# Building a binder for a UPF0033 domain: lessons from one minibinder

The target is a UPF0033 domain-containing protein.

Target sequence: MQTIDARGAFCPGPLMELIAALKLSTIGDQIEILSTDKGSVADVPEWVAKVGHKMVGVTEKGDHWSIVVEKAK

Starting binder, 89 residues: SNLMRKYYAIVGKEKYLFEASSYEEAKEKIIELIKKYGIKKEVIKKGFIYAVPEETFNNKPNLSYIRFKPELKEDGTLELTITEVYKAQ

Every structure and every effect on binding described here was computed, not measured in a laboratory.

## The loops at positions 48 and 61

Trial 1 combined F48Q + P61F, two mutations in separate binder loops. The pair was predicted to boost binding by a large margin, so both were carried forward into the new parent. F48 had made no steady contact with the target. Q48 hydrogen-bonded to the backbone of target residue D5 and rested against E17. At position 61, proline had touched only E46 of the target, while phenylalanine reached both E46 and K50. The binder also shifted in its modelled position: K60 added a salt bridge with E46 to the one it had with D43, and Y50 gained a hydrogen bond to E17. A likely reason is that a polar side chain suits the exposed backbone at D5 better than a greasy one, but the two mutations and the shift can't be separated.

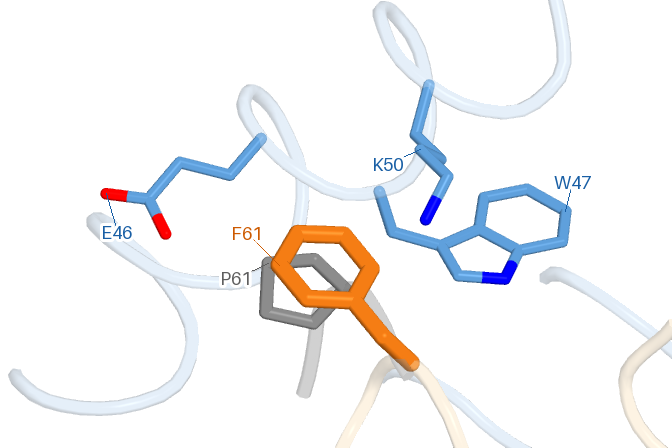
Close-up of P61F beside target residues E46, W47 and K50, with the old side chain in gray, the new one in orange and the target in blue. In every panel, a dashed line is a polar contact in that particular model; the discussion ignores those that don't recur across predictions.

## Strand 3 and the loop at position 13

Trial 2 tested K45E + Y50F. The predicted effect was strongly negative, and the parent stayed as it was. K45, in the binder's second helix, had no steady contact to lose. Y50, on strand 3, lay against target residues M16 and E17 and hydrogen-bonded to E17. Phenylalanine keeps the ring but lacks the hydroxyl, so the loss of that bond may have contributed. The model did not settle on a reliable placement for the mutant, however, so there are no new contacts to compare.

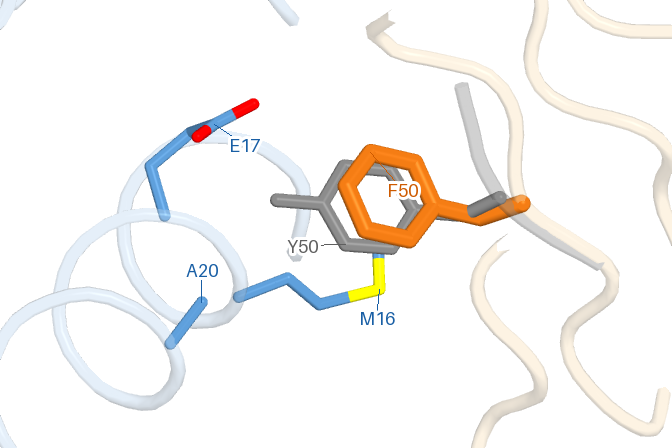
Close-up of Y50F beside target residues M16, E17 and A20.

Trial 3 paired the same Y50F with K13D, a charge reversal in a loop near target residue G8. It came out far behind the parent in the prediction, and neither mutation was kept. Once again the binder had no dependable modelled position, so the fate of D13 could not be read. Y50F would have removed the same hydroxyl as before, which is a plausible part of the loss but not a proven one.

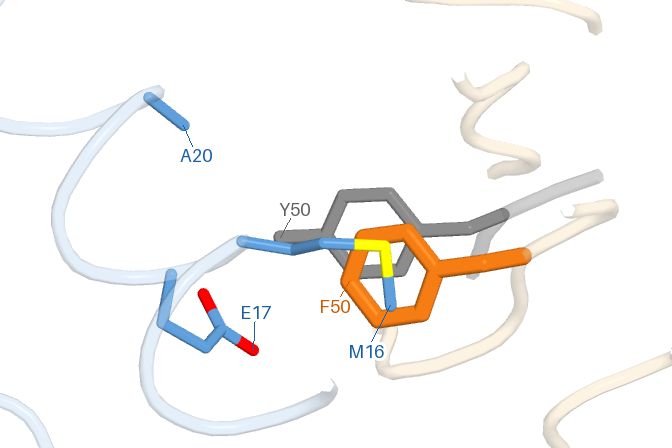
Close-up of Y50F, from the pair with K13D, beside target residues M16, E17 and A20.

Trial 4 kept Y50 and joined K13D to E84D, on strand 5. This pair came out far ahead in the prediction, and both mutations entered the parent. D13 touched target residue F10, where K13 had touched G8. D84 kept E84's contact and salt bridge with K23, as might be expected from a side chain that is shorter but still negatively charged. Around them, the backbone of V85 gained a hydrogen bond to K23, while Y50 and Y65 gained bonds to the backbones of E17 and A20. Which mutation brought the benefit is unknown. The result does show that K13D can sit in a strongly predicted binder, so it need not have been the cause of the previous trial's loss.

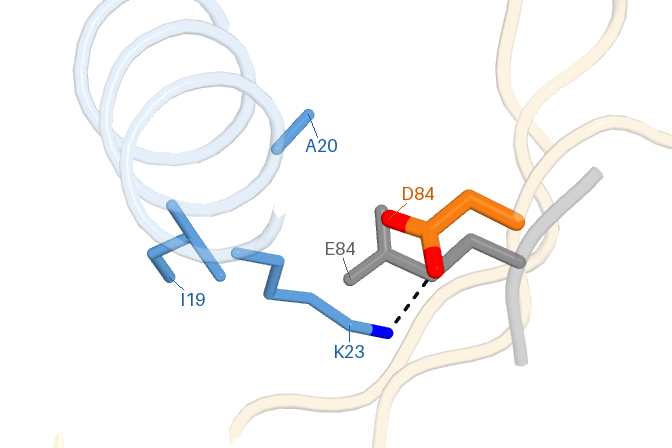
Close-up of E84D beside target residues I19, A20 and K23.

## The central strands and their neighbors

Trial 5 removed two hydroxyls at once with Y50F + Y86F. Binding was predicted to diminish sharply, and the parent was retained. F50 still lay against M16 and E17 but lost the hydrogen bonds to E17's side chain and backbone. F86, on strand 5, kept the contact with I19 that Y86 had made. The visible difference therefore lies mostly at position 50, where a polar group beside E17 seems useful. Two more contacts also disappeared: K46's bond to the backbone of D5, and R67's contact with A20.

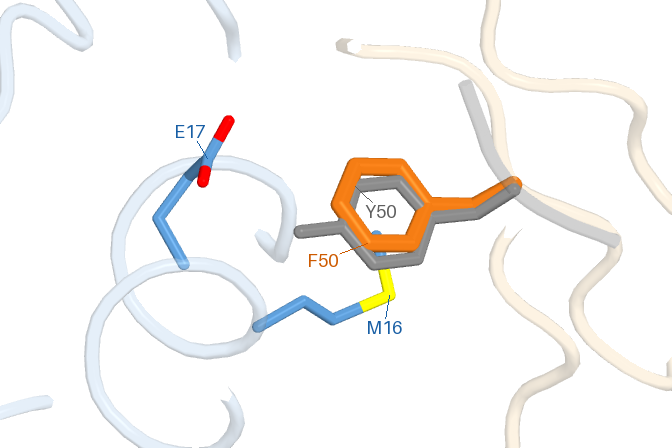
Close-up of Y50F, from the pair with Y86F, beside target residues M16 and E17.

Trial 6 set Y50F beside L63F, which put a larger ring in the loop before strand 4. The prediction fell far below the parent, which remained in place. L63 had nestled against target residues P12 and L15; F63 touched those two plus M16 and I19. That extra greasy contact did not rescue the design. F50 again lost both bonds to E17, and K46 lost its hold on D5. The missing hydroxyl is again a reasonable suspect, though the bulkier F63 could also have done harm.

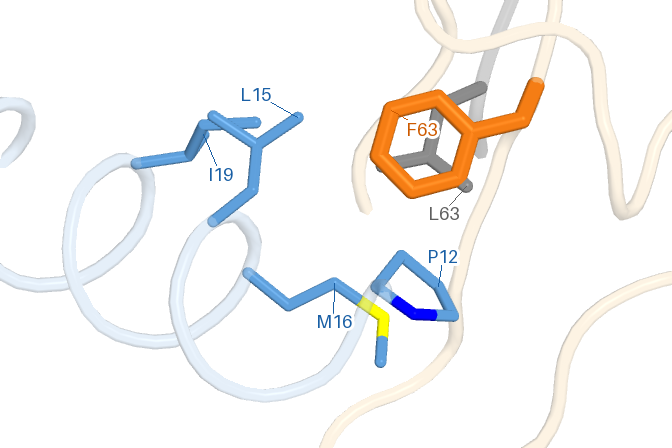
Close-up of L63F beside target residues P12, L15, M16 and I19.

Trial 7 trimmed two side chains with F61L + V85A. The predicted effect was negative, plainly so but less severe than in the previous trial, and the parent held. L61 kept its contact with K50 and gained a backbone hydrogen bond to it, but no longer touched E46. A85 kept its backbone bond to K23, as a backbone contact can when only the side chain changes. Y86 even gained a bond to W47, while K46 lost its contacts with D5. The smaller, non-aromatic side chain at position 61 may cover this patch less well, but V85A can't be excluded as a cause.

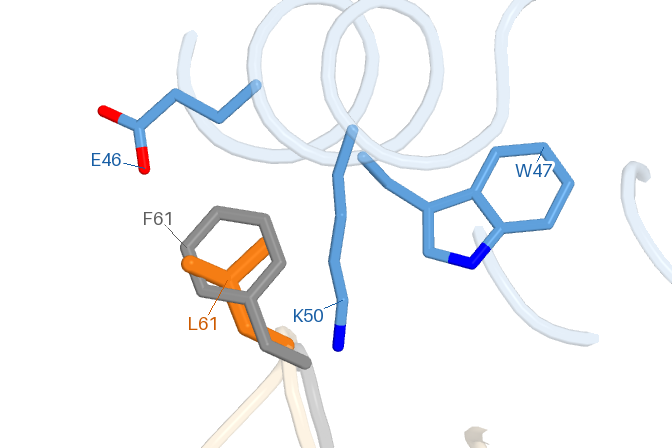
Close-up of F61L, from the pair with V85A, beside target residues E46, W47 and K50.

Trial 8 made two changes around strand 4, L63I + R67N. The pair was predicted to bind far less well, so neither was adopted. In the parent, L63 met P12 and L15, while R67 formed a salt bridge with E17 and touched A20. Asparagine has no charge and can't replace that salt bridge, which is the simplest explanation available. The mutant's position on the target was too uncertain to show what I63 did.

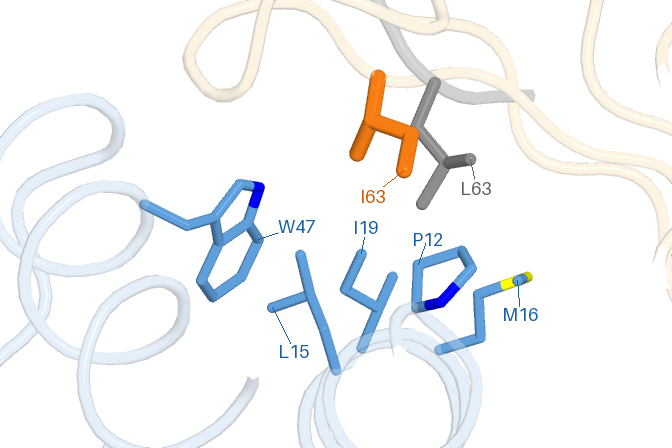
Close-up of L63I beside target residues P12, L15, M16, I19 and W47.

## The 60s loop, strand 5 and position 48

Trial 9 enlarged one aromatic and stripped another of its hydroxyl, with F61W + Y86F. It landed far behind the parent in the prediction, and the parent was unchanged. W61 held on to E46 and K50 and added W47, while F86 kept its contact with I19. The losses were elsewhere: I10 left M16, K46 lost its bond to D5, and Y50 lost its bond to the backbone of E17. Tryptophan's bulk may have disturbed the fit, but the contacts do not establish that.

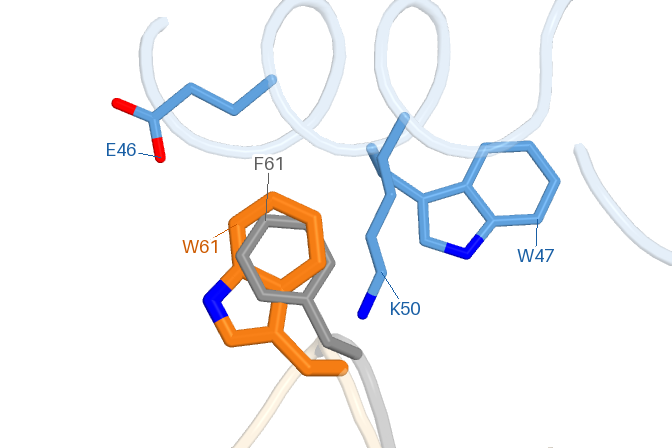
Close-up of F61W, from the pair with Y86F, beside target residues E46, W47 and K50.

Trial 10 kept the tryptophan but changed its neighbor, with K60E + F61W. A large drop in binding was predicted, and both mutations were left behind. K60 had formed salt bridges with two acidic target residues, D43 and E46. Glutamate would place a negative charge near both, where repulsion is the likely result. No trustworthy position emerged for the mutant, and F61W may have added to the trouble.

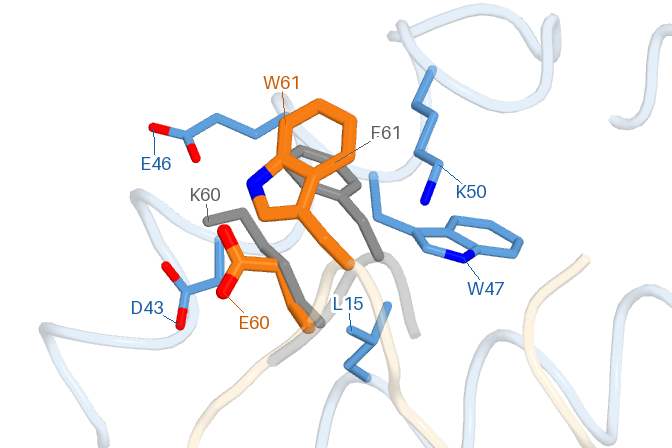
Close-up of K60E + F61W beside target residues L15, D43, E46, W47 and K50.

Trial 11 turned to Q48Y + Y86V. The predicted effect was negative and large, so the parent carried on. Q48 had bonded to the backbone of D5 and rested on E17; Y86 had covered I19. Tyrosine is much bulkier than glutamine, and valine lacks tyrosine's ring, so either could plausibly upset its site. With no reliable modelled arrangement, the two can't be told apart.

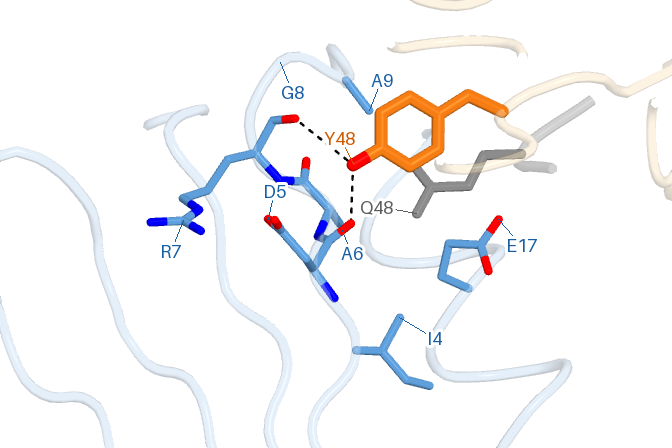
Close-up of Q48Y beside target residues I4, D5, A6, R7, G8, A9 and E17.

Trial 12 replaced two polar side chains with greasy ones, Q48L + Y50F. The design came out far behind in the prediction and the parent was kept. L48 touched A6, A9 and E17 but lost the bond to the backbone of D5. F50 touched G13, M16 and E17 without either of Y50's bonds to E17. K46 also lost its bond to D5 and ended up near the like-charged R7. Three lost polar links offer a fair explanation, with blame shared between the mutations.

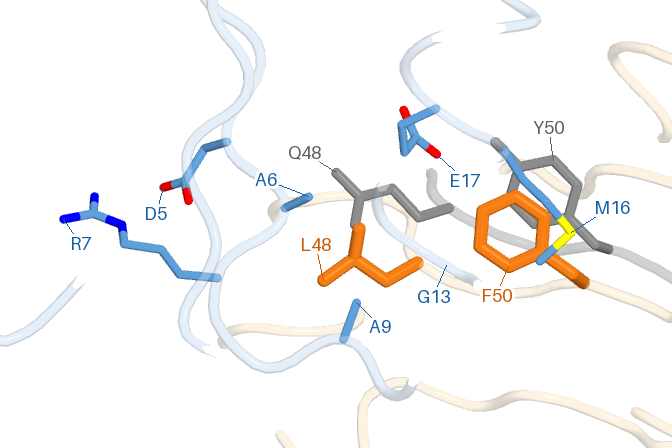
Close-up of Q48L + Y50F beside target residues D5, A6, R7, A9, G13, M16 and E17.

## Loops 12–13 and 57, with strands 4 and 5

Trial 13 made two conservative swaps, D13E + F57M. The prediction barely moved, and the parent was kept. E13 touched G8 instead of F10, retaining the negative charge at that position. M57 kept F57's contact with P12, being another greasy side chain. Similar chemistry probably explains the similar result, although two small opposing effects could also cancel out.

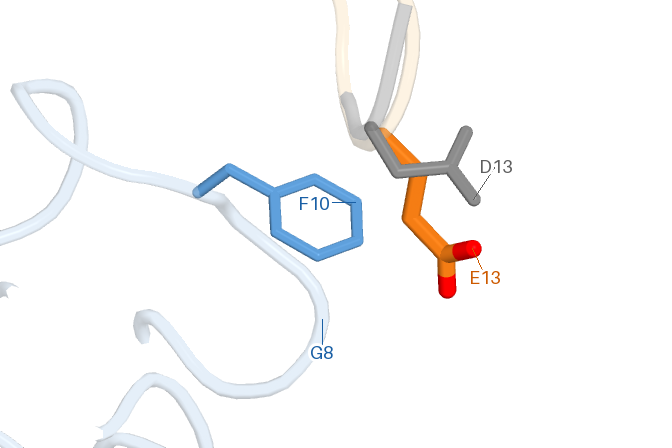
Close-up of D13E beside target residues G8 and F10.

Trial 14 put R67Y with Y86F. Binding was predicted to weaken greatly, and neither mutation was taken up. R67's salt bridge with E17 needs a positive charge, which tyrosine does not have. Y86 had rested on I19. The mutant had no dependable placement, so the loss of charge is an inference from the parent's contacts, and Y86F may have played a part.

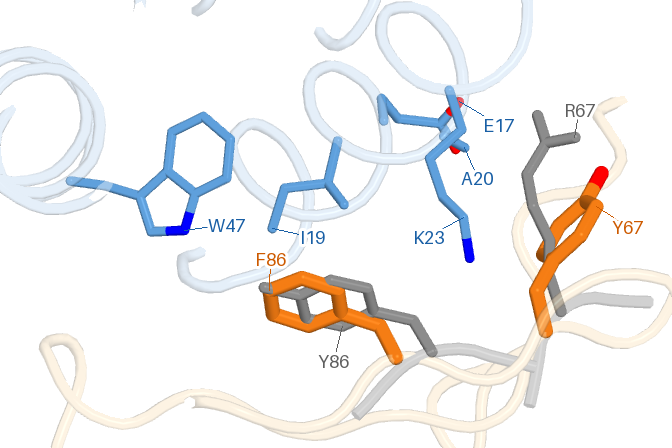
Close-up of R67Y + Y86F beside target residues E17, I19, A20, K23 and W47.

Trial 15 joined G12P to F61L. It fell far short of the parent in the prediction, and the parent stood. G12 had only grazed G8 and A9; P12 on the binder grazed A9 and F10. L61 kept F61's contacts with E46 and K50 and added a backbone bond to K50. Meanwhile, K46 lost its bonds to the backbones of D5 and R7. Proline is rigid and may have strained the loop, but that remains a guess.

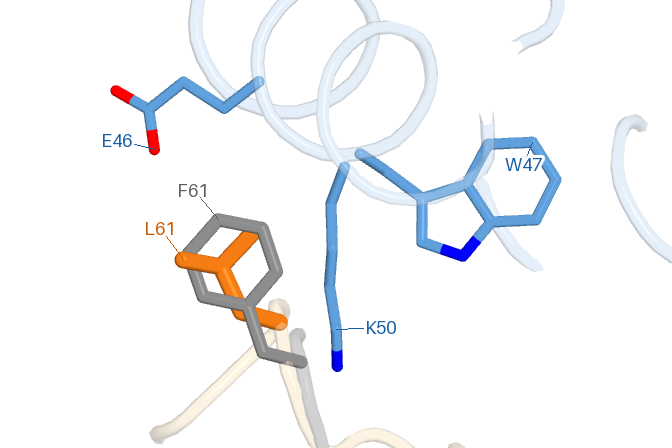
Close-up of F61L, from the pair with G12P, beside target residues E46, W47 and K50.

Trial 16 tried larger side chains, G12E + Y86W. The pair came out plainly behind in the prediction, so the parent was kept. E12 rested on A9, W86 touched K23 as well as I19, and F61 gained contact with W47. More contacts accompanied a poorer prediction, and the contacts themselves do not explain why.

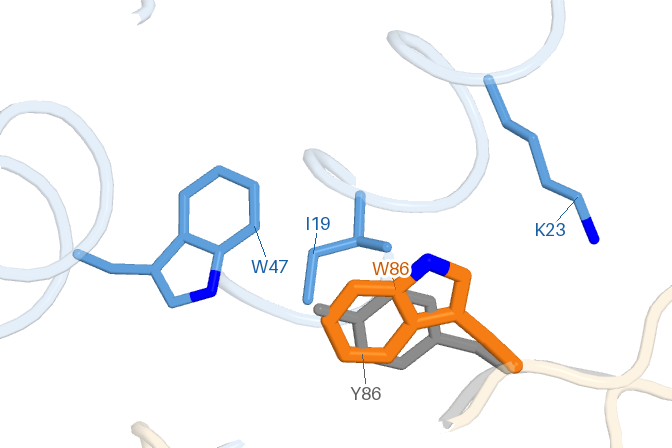
Close-up of Y86W beside target residues I19, K23 and W47.

## The finished design

The best design was therefore the parent set in trial 4, carrying K13D, F48Q, P61F and E84D. It was predicted to bind far better than the starting design.

Final binder: SNLMRKYYAIVGDEKYLFEASSYEEAKEKIIELIKKYGIKKEVIKKGQIYAVPEETFNNKFNLSYIRFKPELKEDGTLELTITDVYKAQ

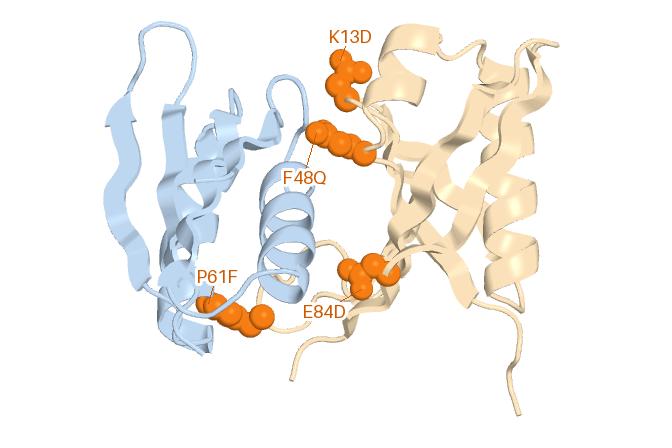
The whole final complex, with the target in pale blue, the binder in pale orange and the side chains that differ from the start shown as orange spheres.

## What this target wants from a binder

The predictions favor matching charges around the edges of the site. Position 60 suits a positive side chain facing D43 and E46, and position 67 suits one facing E17. Position 84 wants an acid for K23; both glutamate and aspartate formed that salt bridge. K46 was never mutated, but its bond to the backbone of D5 was missing in several of the weaker designs, so it looks worth protecting.

Polar groups matter too. Tyrosine at position 50 is strongly favored: every design with Y50F fell far behind, though always alongside another mutation. Glutamine at 48 is favored over the leucine and tyrosine tried there, again only in pairs.

Greasy contacts need the right size. Phenylalanine at 61 looks best, since pairs containing leucine or tryptophan fell behind. Leucine at 63 is a sensible choice against P12 and L15, and tyrosine at 86 is the safer one against I19, but their replacements were never tested alone. Position 57 seems to accept either phenylalanine or methionine, and position 13 either aspartate or glutamate.

The things to avoid are an acid at 60, the loss of charge at 67, and bulk added merely to gain contacts. Glycine at 12 is also best left alone until its mutations are tested singly.